Client: A lysine on a helix of my target, a ferredoxin from Planctomycetota, sits among several side chains of my antibody Fv. What surrounds it?

Target sequence: MKDVKNGKPEVASAAKKAVKLGFGRSSHVLVICMDRKTGKCCKGEAMAEAWKHLKTRCRELRKAGHAPVIRIKSACLDICKAGPIIGVLPDDVWYGFCTPAVIDRIFDEHLAKGDIVNEYVIASNQQTS

Starting Fv: VH: EVQLQQSGAELVRAGSSVKMSCKASGYPFTNYAMNWVKQRPGQGLEWIGYIITYSGYTKYNEKFKGKTTLTVDKSSSTAYMQLRSLTSEDSAVYFCARLKRVKTRYIMDYWGQGTTLTVSS VL: DISMTQGTSSLSARLGDRVTISCRASQDISNRLNWYQQKPDGTVSLLIYYASNLQSGVPSRFSGSGSGTDYSLTISTLEQEDIATYFCQQDYGSPDTFGGGTKLEIK

In silico complex, binder last:
Amino acid sequence: MKDVKNGKPEVASAAKKAVKLGFGRSSHVLVICMDRKTGKCCKGEAMAEAWKHLKTRCRELRKAGHAPVIRIKSACLDICKAGPIIGVLPDDVWYGFCTPAVIDRIFDEHLAKGDIVNEYVIASNQQTS
Amino acid sequence: EVQLQQSGAELVRAGSSVKMSCKASGYPFTNYAMNWVKQRPGQGLEWIGYIITYSGYTKYNEKFKGKTTLTVDKSSSTAYMQLRSLTSEDSAVYFCARLKRVKTRYIMDYWGQGTTLTVSS
Amino acid sequence: DISMTQGTSSLSARLGDRVTISCRASQDISNRLNWYQQKPDGTVSLLIYYASNLQSGVPSRFSGSGSGTDYSLTISTLEQEDIATYFCQQDYGSPDTFGGGTKLEIK
């Protein structure tokens, strides 16, 4: 028991919890940049609103039995403009001005069908011509 | 086993409306969007639009806006397509197809058998 | 809209032949190209996605290739059950669009 404590039983316990939370079987991971200072990229109220709306949309998917969408707060990404900023992984598409309305389009178009919401894209690994 | 069972052939008069169904079984209905595709006799395929089955959100090919309404009934795992103001140009086979994400791509991995619509004058 | 062109609408070949069906996009679609098979009874099934990935359950005699604007579906050894119409489809831009199809017949 003690020798197994150095990794194996804690790993097994963590694995069970991770699976319950949807890690390893998520369709997407959404990273939201949180301004840790003065809200220079957007006001703190807008950041809190975006986070709350992400939570609501992820919960809606879970209740509907959809594959999990993991949401992550990040420390400031030093973009510091056009917030709230949300990155969609593994697609590597990053959006600015992520109000609840923009978040809805991300879920309903990008996550649902792969239709990138081009007007709010600030970075993408896809070539445009 | 995944199955998409579409409603039977329809013969309708021009100017009327028709509503056809696509009943899903063998998978969690609300986890996948439903695409709809039109095939005119001897012609290629046209994408009509999709519906997100858990919310009812729809996106249409601009060509079919105003002609088509997509809906779902989650309790019966059934998607519906209504066509209005029918003309002979609407005579076609209509398919529903499940939209699945594979890694970073979206594919129509299972198709219904099609519903044949014939519009008479 | 991104237009998809299949240059041959009908193709005749003998059993055992190597068959290639071409598809051209009006712009670079970054390998976002799928191939579908429609049997004579109207049944449609996915063969190839993302230009070259074989869908589960599809015989290994089918393969896809190409990049940019030019794509191909190859049947290495034609069999009777391969009599069908083959459609390419892009999912790079909205709306999704399909080629006009290539009907494959046995000589």
């Amino acid at each position: 028991m003690k020798d197994v404590k150095n990794g194996k039983p804690e790993v097994a316990s963590a694995a069970k919890k991770a699976v319950k939370l949807g890690f390893g079987r998520s369709s997407h991971v959404l990273v939201i940049c949180m301004d840790r200072k003065t809200g220079k990229c957007c006001k703190g109220e807008a950041m809190a609103e975006a986070w709350k709306h992400l939570k609501t949309r992820c919960r809606e998917l879970r209740k509907a039995g959809h594959a999990p969408v993991i949401r992550i707060k990040s420390a400031c990404l030093d973009i510091c403009k056009a917030g709230p900023i949300i990155g969609v992984l593994p697609d590597d598409v990053w959006y600015g001005f992520c109000t609840p309305a923009v978040i809805d389009r991300i879920f309903d178009e990008h996550l649902a069908k792969g239709d990138i919401v081009n007007e709010y894209v600030i970075a993408s690994n896809q070539q445009t011509s | 086993e995944v199955q998409l069972q579409q409603s039977g052939a329809e013969l309708v008069r021009a100017g009327s409306s028709v509503k056809m169904s696509c009943k899903a079984s063998g998978y969690p209905f609300t986890n996948y969007a439903m695409n709809w595709v039109k095939q005119r006799p001897g012609q290629g395929l046209e994408w009509i639009g999709y519906i997100i089955t858990y919310s009812g959100y729809t996106k249409y090919n601009e060509k079919f806006k105003g002609k088509t309404t997509l809906t779902v009934d989650k309790s019966s795992s059934t998607a519906y397509m209504q066509l209005r103001s029918l003309t002979s140009e609407d005579s076609a086979v209509y398919f529903c197809a499940r939209l699945k994400r594979v890694k970073t791509r979206y594919i129509m991995d299972y198709w219904g058998q099609g519903t044949t619509l014939t519009v008479s004058s | 809209d991104i237009s998809m062109t299949q240059g041959t609408s009908s193709l005749s070949a003998r059993l055992g032949d190597r068959v290639t069906i071409s598809c051209r996009a009006s712009q670079d679609i970054s390998n976002r190209l799928n191939w579908y098979q429609q049997k004579p009874d109207g049944t449609v099934s996915l063969l190839i996605y993302y230009a070259s990935n074989l869908q589960s359950g599809v015989p290994s005699r089918f393969s896809g290739s190409g990049s940019g604007t030019d794509y191909s579906l190859t049947i290495s050894t034609l069999e009777q059950e391969d009599i069908a119409t083959y459609f390419c489809q892009q999912d790079y831009g909205s709306p999704d669009t399909f080629g006009g199809g290539t009907k494959l017949e046995i000589k």

Consultant: Every structure here is modeled, so each effect on binding is a prediction, not a measurement. Numbering sequentially along each chain, with no antibody scheme, that is target Lys113. Heavy-chain Tyr50, Leu99 and Tyr106 lie against it, and light-chain Asp96 pairs with its charge. We compare each candidate with the parent, meaning the best design so far.

Client: Take light-chain Ser94Asn, in CDR-L3. The serine just grazes target Asp115.

Consultant: The calculation disfavors it, so the starting design remains the parent. No reliable bound structure emerges, and so faint an original contact does not explain the loss.

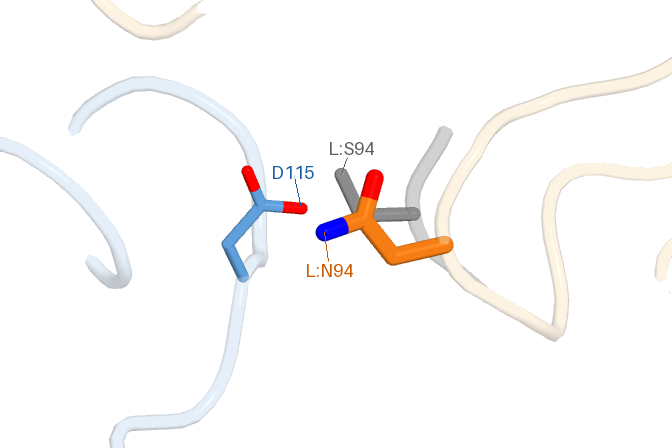
Light-chain Ser94Asn beside target Asp115, with the old side chain gray, the new one orange and target residues blue. Each close-up shows one of several predicted models, with close polar atoms joined by dashes; only those that persist from model to model count as bonds in the text.

Client: Heavy-chain Arg101, in CDR-H3, forms a salt bridge with target Asp91 and hydrogen-bonds to target His28 and the Ser27 backbone. What about Arg101Asn?

Consultant: It is predicted to impair binding severely and is dropped. The complex becomes uncertain. Asparagine is short and neutral, so it probably cannot span those partners or complement the aspartate's charge.

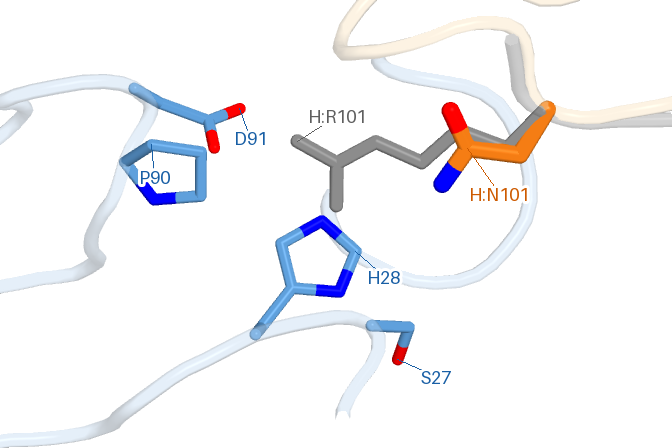
Heavy-chain Arg101Asn with target Ser27, His28, Pro90 and Asp91.

Client: And heavy-chain Asn31Val, in CDR-H1? The asparagine hydrogen-bonds to the backbone of target Gly65.

Consultant: This is favored by the calculation and becomes the parent. Valine rests against Gly65, while its backbone hydrogen-bonds to target His66. A compact nonpolar side chain may fit this target loop better, leaving the polar contact to the main chain.

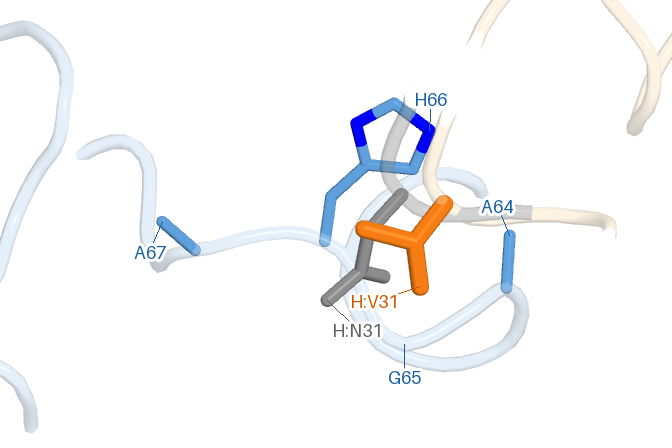
Heavy-chain Asn31Val with target Ala64, Gly65 and His66.

Client: In CDR-H2, heavy-chain Ile52 lies against target Asp108 and Ala112. How does Ile52Val fare?

Consultant: It is predicted to improve binding and is carried forward. Valine touches the same residues, so the contacts offer no clear explanation. Being one carbon smaller may let it settle more easily against the helix.

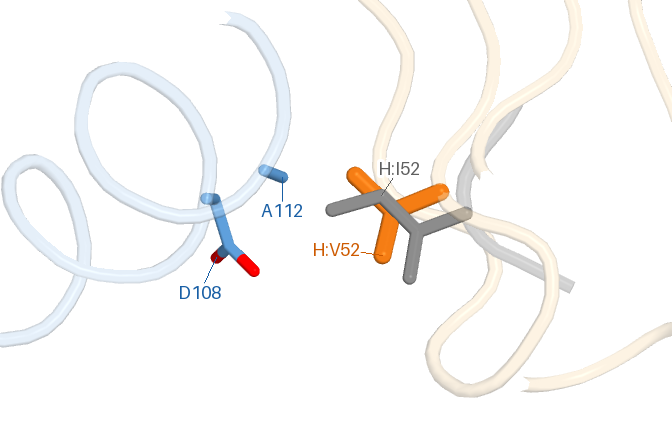
Heavy-chain Ile52Val with target Asp108 and Ala112.

Client: Consider heavy-chain Tyr106Phe/light-chain Tyr92Phe. Tyr106, in CDR-H3, covers target Leu111 through Gly114 and hydrogen-bonds to target His28 and the His110 and Leu111 backbones. Tyr92, in CDR-L3, lies along target Gln126 through Thr128, bonding to the Gln127 backbone.

Consultant: Predicted binding is about unchanged, and the parent stays. Both phenylalanines lose the hydrogen bonds, but Phe106 still covers target Ala112 through Gly114, and Phe92 touches target Gln127. Heavy-chain Trp47 also loses contact with target Lys113. The hydroxyls apparently add little overall, perhaps because their bonds only repay the cost of leaving water.

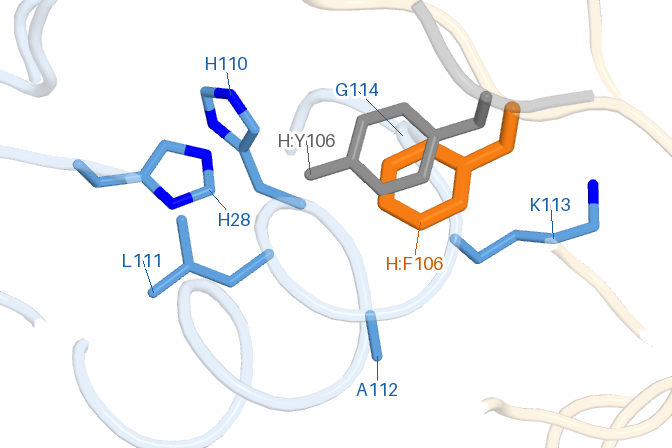
Heavy-chain Tyr106Phe with target His28 and His110 through Gly114.

Client: What of heavy-chain Val31Leu/Tyr54Gln? Val31 touches target Gly65 and His66. Tyr54, in CDR-H2, hydrogen-bonds to target Arg57 and leans on target Leu61 and Ala64.

Consultant: The pair is strongly disfavored and set aside, with no dependable placement on the target. Glutamine may cover the nonpolar helix surface poorly, or leucine may crowd the loop; their effects cannot be separated.

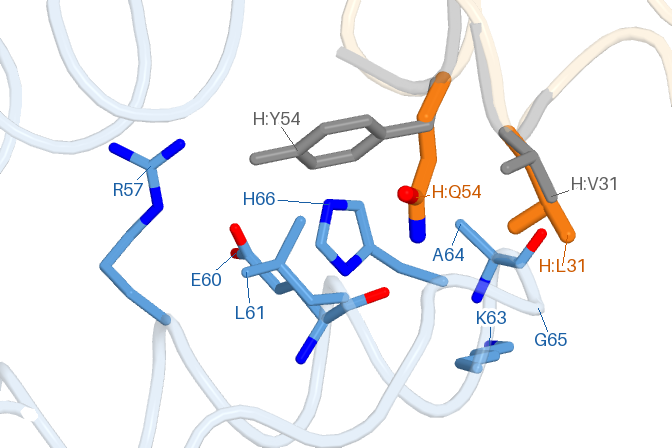
Heavy-chain Val31Leu/Tyr54Gln overlaid on the parent's pose, near target Arg57, Leu61, Ala64, Gly65 and His66.

Client: Another candidate combines heavy-chain Arg101Tyr/Tyr106Asp with light-chain Tyr92Asn/Asp96Tyr. On the target, Arg101 engages Ser27, His28 and Asp91; Tyr106 meets His28 and His110 through Gly114; Tyr92 meets Gln126 through Thr128; and Asp96, in CDR-L3, pairs with Lys113 while lying near Asp115.

Consultant: Together they are predicted to impair binding greatly, so none is kept. The new contacts cannot be assigned. Removing both salt bridges and replacing a well-packed ring with a charge plausibly costs too much, though no single mutation can be blamed.

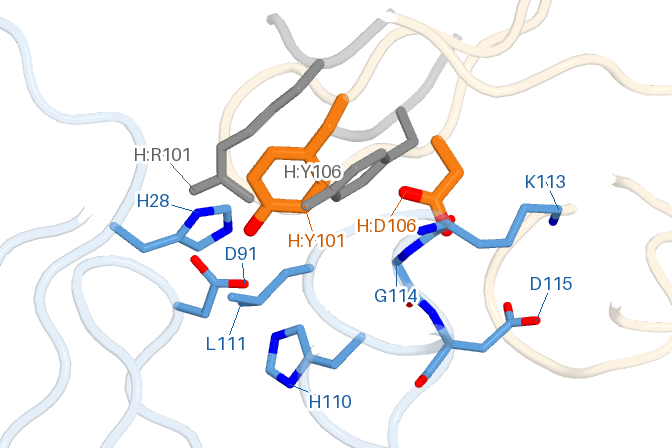
Heavy-chain Arg101Tyr/Tyr106Asp overlaid on the parent's pose, near target His28, Asp91, His110, Leu111 and Lys113.

Client: Heavy-chain Tyr57, in CDR-H2, lies across target Asp108 and Glu109 and hydrogen-bonds to the latter. What does Tyr57Ile do?

Consultant: The calculation strongly disfavors it, and the parent stands. The binding geometry is unresolved, but branched, nonpolar isoleucine seems a poor substitute for a flat ring with a hydrogen-bond donor on this acidic patch.

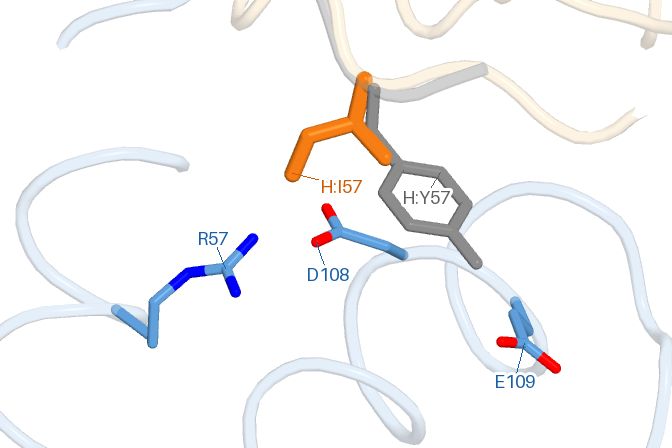
Heavy-chain Tyr57Ile overlaid on the parent's pose, near target Arg57, Asp108 and Glu109.

Client: How about heavy-chain Asn35Asp/Tyr50Arg? Asn35, in CDR-H1, brushes target Lys113. Tyr50, in CDR-H2, presses against that lysine and hydrogen-bonds to the backbone of target Asp108.

Consultant: This candidate is predicted to impair binding sharply and is discarded. It yields no trustworthy complex. Arginine would put a positive charge beside the lysine where a ring was, a plausible penalty, although the aspartate could also contribute.

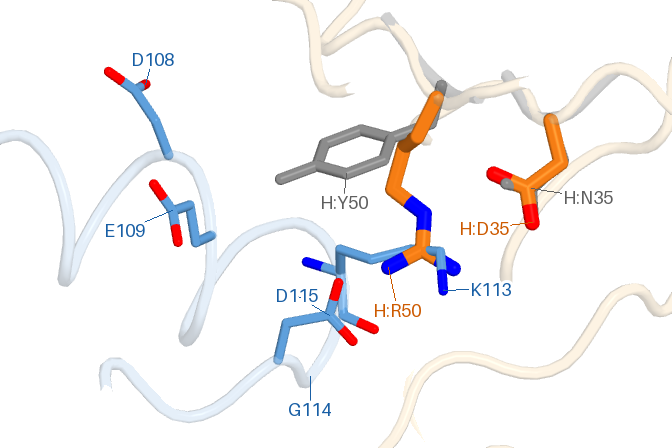
Heavy-chain Asn35Asp/Tyr50Arg overlaid on the parent's pose, near target Asp108, Glu109 and Lys113.

Client: And heavy-chain Tyr50His alone, at that same contact with target Lys113 and Asp108?

Consultant: It too is strongly disfavored, so tyrosine stays. With no reliable structure, I can only infer that histidine's smaller, more polar ring falls short of the backbone and covers the lysine less well.

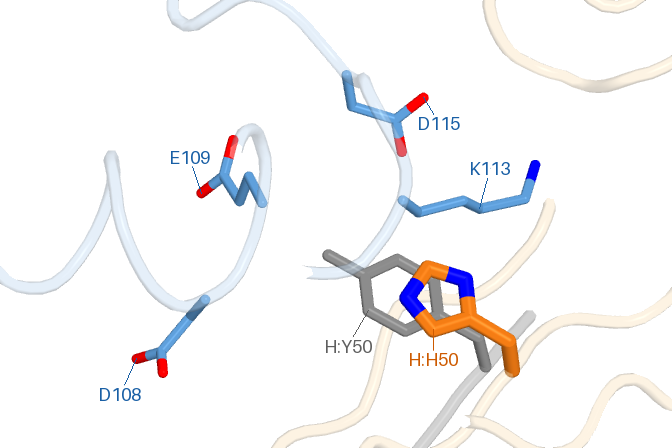
Heavy-chain Tyr50His with target Asp108, Glu109, Lys113 and Asp115.

Client: Light-chain Asp91Asn/Gly93Gln changes CDR-L3 residues that have no consistent contact with the target. What happens?

Consultant: The calculation favors the pair, which joins the parent. Light-chain Asn91 still makes no lasting contact, Gln93 skims target Ser129, and neighboring Tyr92 loses its packing against target Gln127. These contacts do not explain the gain. Removing a charge or restricting a flexible glycine position might affect the loop's shape.

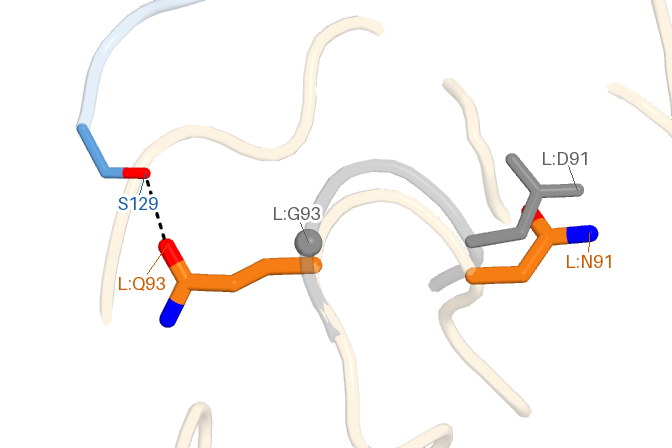
Light-chain Asp91Asn/Gly93Gln with target Ser129.

Client: Light-chain Tyr92 now rests on target Thr128. What about Tyr92Phe by itself?

Consultant: It is essentially neutral in the calculation and is not adopted. Phenylalanine only grazes target Gln126, suggesting that the tyrosine's contact with this end of the target contributes little.

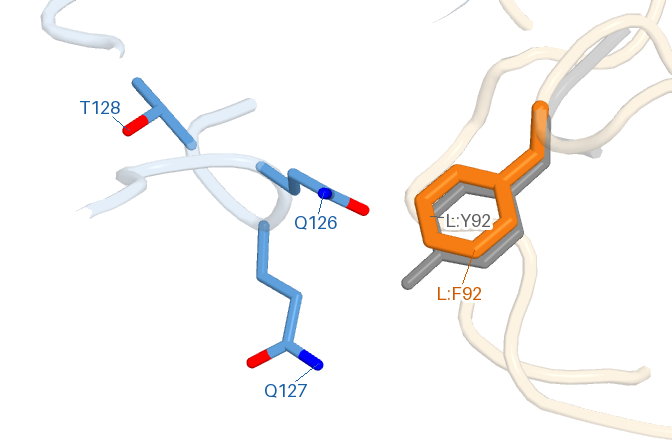
Light-chain Tyr92Phe with target Gln126, Gln127 and Thr128.

Client: Suppose light-chain Tyr92Phe accompanies heavy-chain Val102Ile/Thr104Gly/Ile107Ala, in CDR-H3. Tyr92 touches target Thr128, Thr104 brushes target Pro90 and Asp91, and the other two make no persistent contact.

Consultant: The combination is predicted to improve binding, and all four mutations enter the parent. None of the new residues touches the target consistently. Elsewhere, light-chain Arg32 gains a hydrogen bond to the backbone of target Gly114, and heavy-chain Tyr106 loses contact with target Ala112. The loops may be settling differently. Since Tyr92Phe alone is neutral, the heavy-chain changes probably matter, but I cannot single one out.

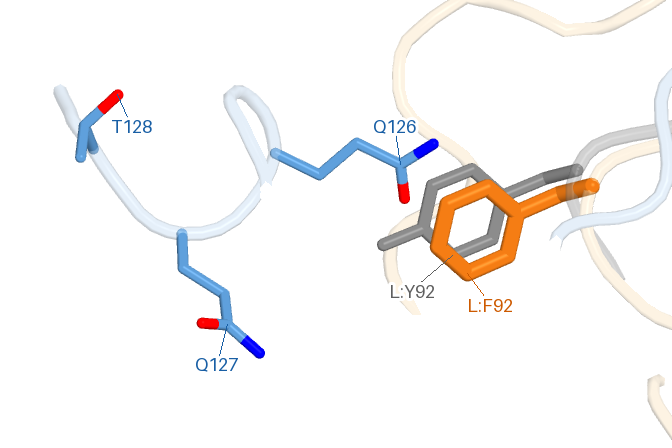
Light-chain Tyr92Phe beside target Gln126 through Thr128.

Client: Heavy-chain Tyr106 now bonds to the target's His110 and Leu111 backbones and covers its Leu111, Lys113 and Gly114. How does Tyr106Trp compare?

Consultant: Predicted binding hardly moves, so the parent is retained. Tryptophan gives up those hydrogen bonds but keeps the packing and adds target Ala112, while heavy-chain Val31 and Tyr54 gain contacts with target His66. As with phenylalanine, an aromatic face seems sufficient.

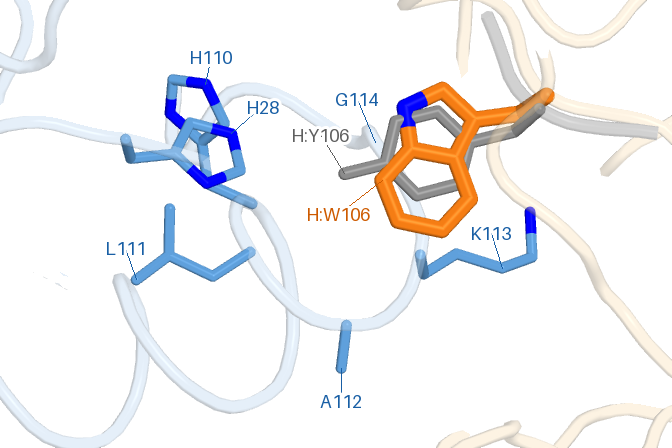
Heavy-chain Tyr106Trp with target His28 and His110 through Gly114.

Client: What about heavy-chain Tyr106Lys/light-chain Phe92Tyr? Tyr106 has those same helix-end contacts, and Phe92 has no stable target partner.

Consultant: The calculation disfavors this heavily, and neither mutation is kept. No convincing bound arrangement appears. Because the two light-chain rings behave alike earlier, lysine is the likelier cause: it removes an aromatic face and brings positive charge near target Lys113.

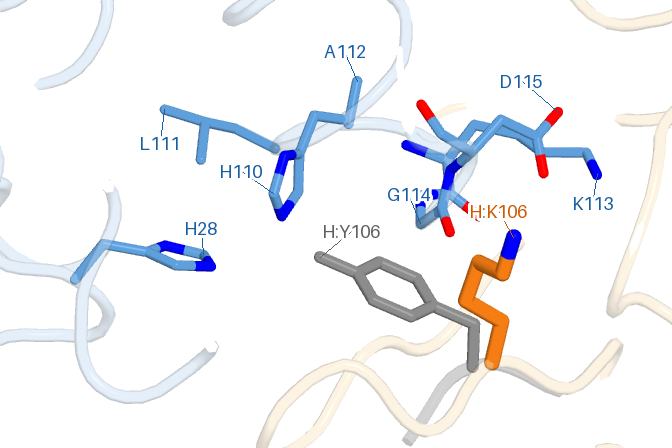
Heavy-chain Tyr106Lys overlaid on the parent's pose, near target His28 and His110 through Asp115.

Client: Heavy-chain Ser55, in CDR-H2, hydrogen-bonds to target Asp108. What does Ser55Ala do?

Consultant: It makes no appreciable difference to predicted binding, and serine stays. Alanine only lightly touches target Arg57 and Asp108. The hydrogen bond appears dispensable, possibly because water can replace it.

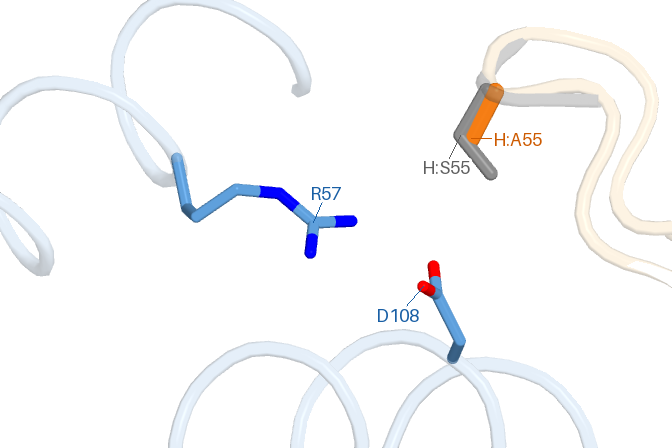
Heavy-chain Ser55Ala with target Arg57 and Asp108.

Client: Consider heavy-chain Val31Phe/Val52Leu/Tyr57Asn/Tyr106Lys. On the target, Val31 meets Gly65 and His66, Val52 meets Asp108 and Ala112, Tyr57 meets Asp108 and Glu109, and Tyr106 covers the helix end around Lys113.

Consultant: This set is predicted to impair binding badly and is rejected. Its contacts cannot be modeled with confidence. It enlarges two compact residues and removes two rings, so crowding, lost packing and charge repulsion are all possible.

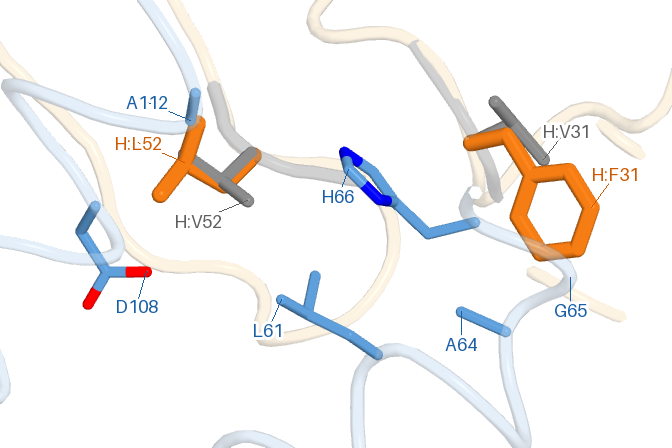
Heavy-chain Val31Phe/Val52Leu overlaid on the parent's pose, near target Gly65, His66, Asp108 and Ala112.

Client: Which design comes out best overall?

Consultant: The current parent, carrying heavy-chain Asn31Val/Ile52Val/Val102Ile/Thr104Gly/Ile107Ala and light-chain Asp91Asn/Tyr92Phe/Gly93Gln. The calculation strongly favors it over the start, and its interface is modeled with confidence.

Final Fv: VH: EVQLQQSGAELVRAGSSVKMSCKASGYPFTVYAMNWVKQRPGQGLEWIGYIVTYSGYTKYNEKFKGKTTLTVDKSSSTAYMQLRSLTSEDSAVYFCARLKRIKGRYAMDYWGQGTTLTVSS VL: DISMTQGTSSLSARLGDRVTISCRASQDISNRLNWYQQKPDGTVSLLIYYASNLQSGVPSRFSGSGSGTDYSLTISTLEQEDIATYFCQQNFQSPDTFGGGTKLEIK

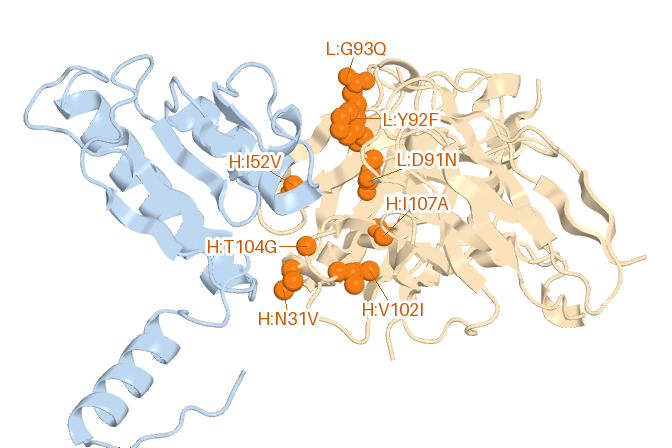
The whole final complex, with the target pale blue, the binder pale orange and side chains that differ from the start as orange spheres.

Client: So what does this target want from a binder?

Consultant: The predictions favor surrounding target Lys113 with aromatic and nonpolar side chains, here heavy-chain Trp47, Tyr50, Leu99 and Tyr106, with light-chain Asp96 as its charge partner. Along that helix, they favor tyrosine at heavy-chain positions 50 and 57, combining packing with hydrogen bonds, while position 106 accepts tyrosine, tryptophan or, apparently, phenylalanine.

They also favor compact valines at heavy-chain positions 31 and 52, and a long arginine at 101 reaching target Ser27 and His28, although its salt bridge is absent from the final model. Heavy-chain Tyr54 covers target Leu61 and Ala64, but its contribution is never isolated. The hydroxyls of heavy-chain Ser55 and light-chain Tyr92 seem optional, and CDR-H3 and CDR-L3 positions with little direct contact can still offer predicted gains.

On the heavy chain, the predictions argue against asparagine at 101, histidine at 50 and isoleucine at 57. More tentatively, since the evidence comes from combined mutations, they discourage bulkier residues at 31 and 52 and new positive charges beside target Lys113.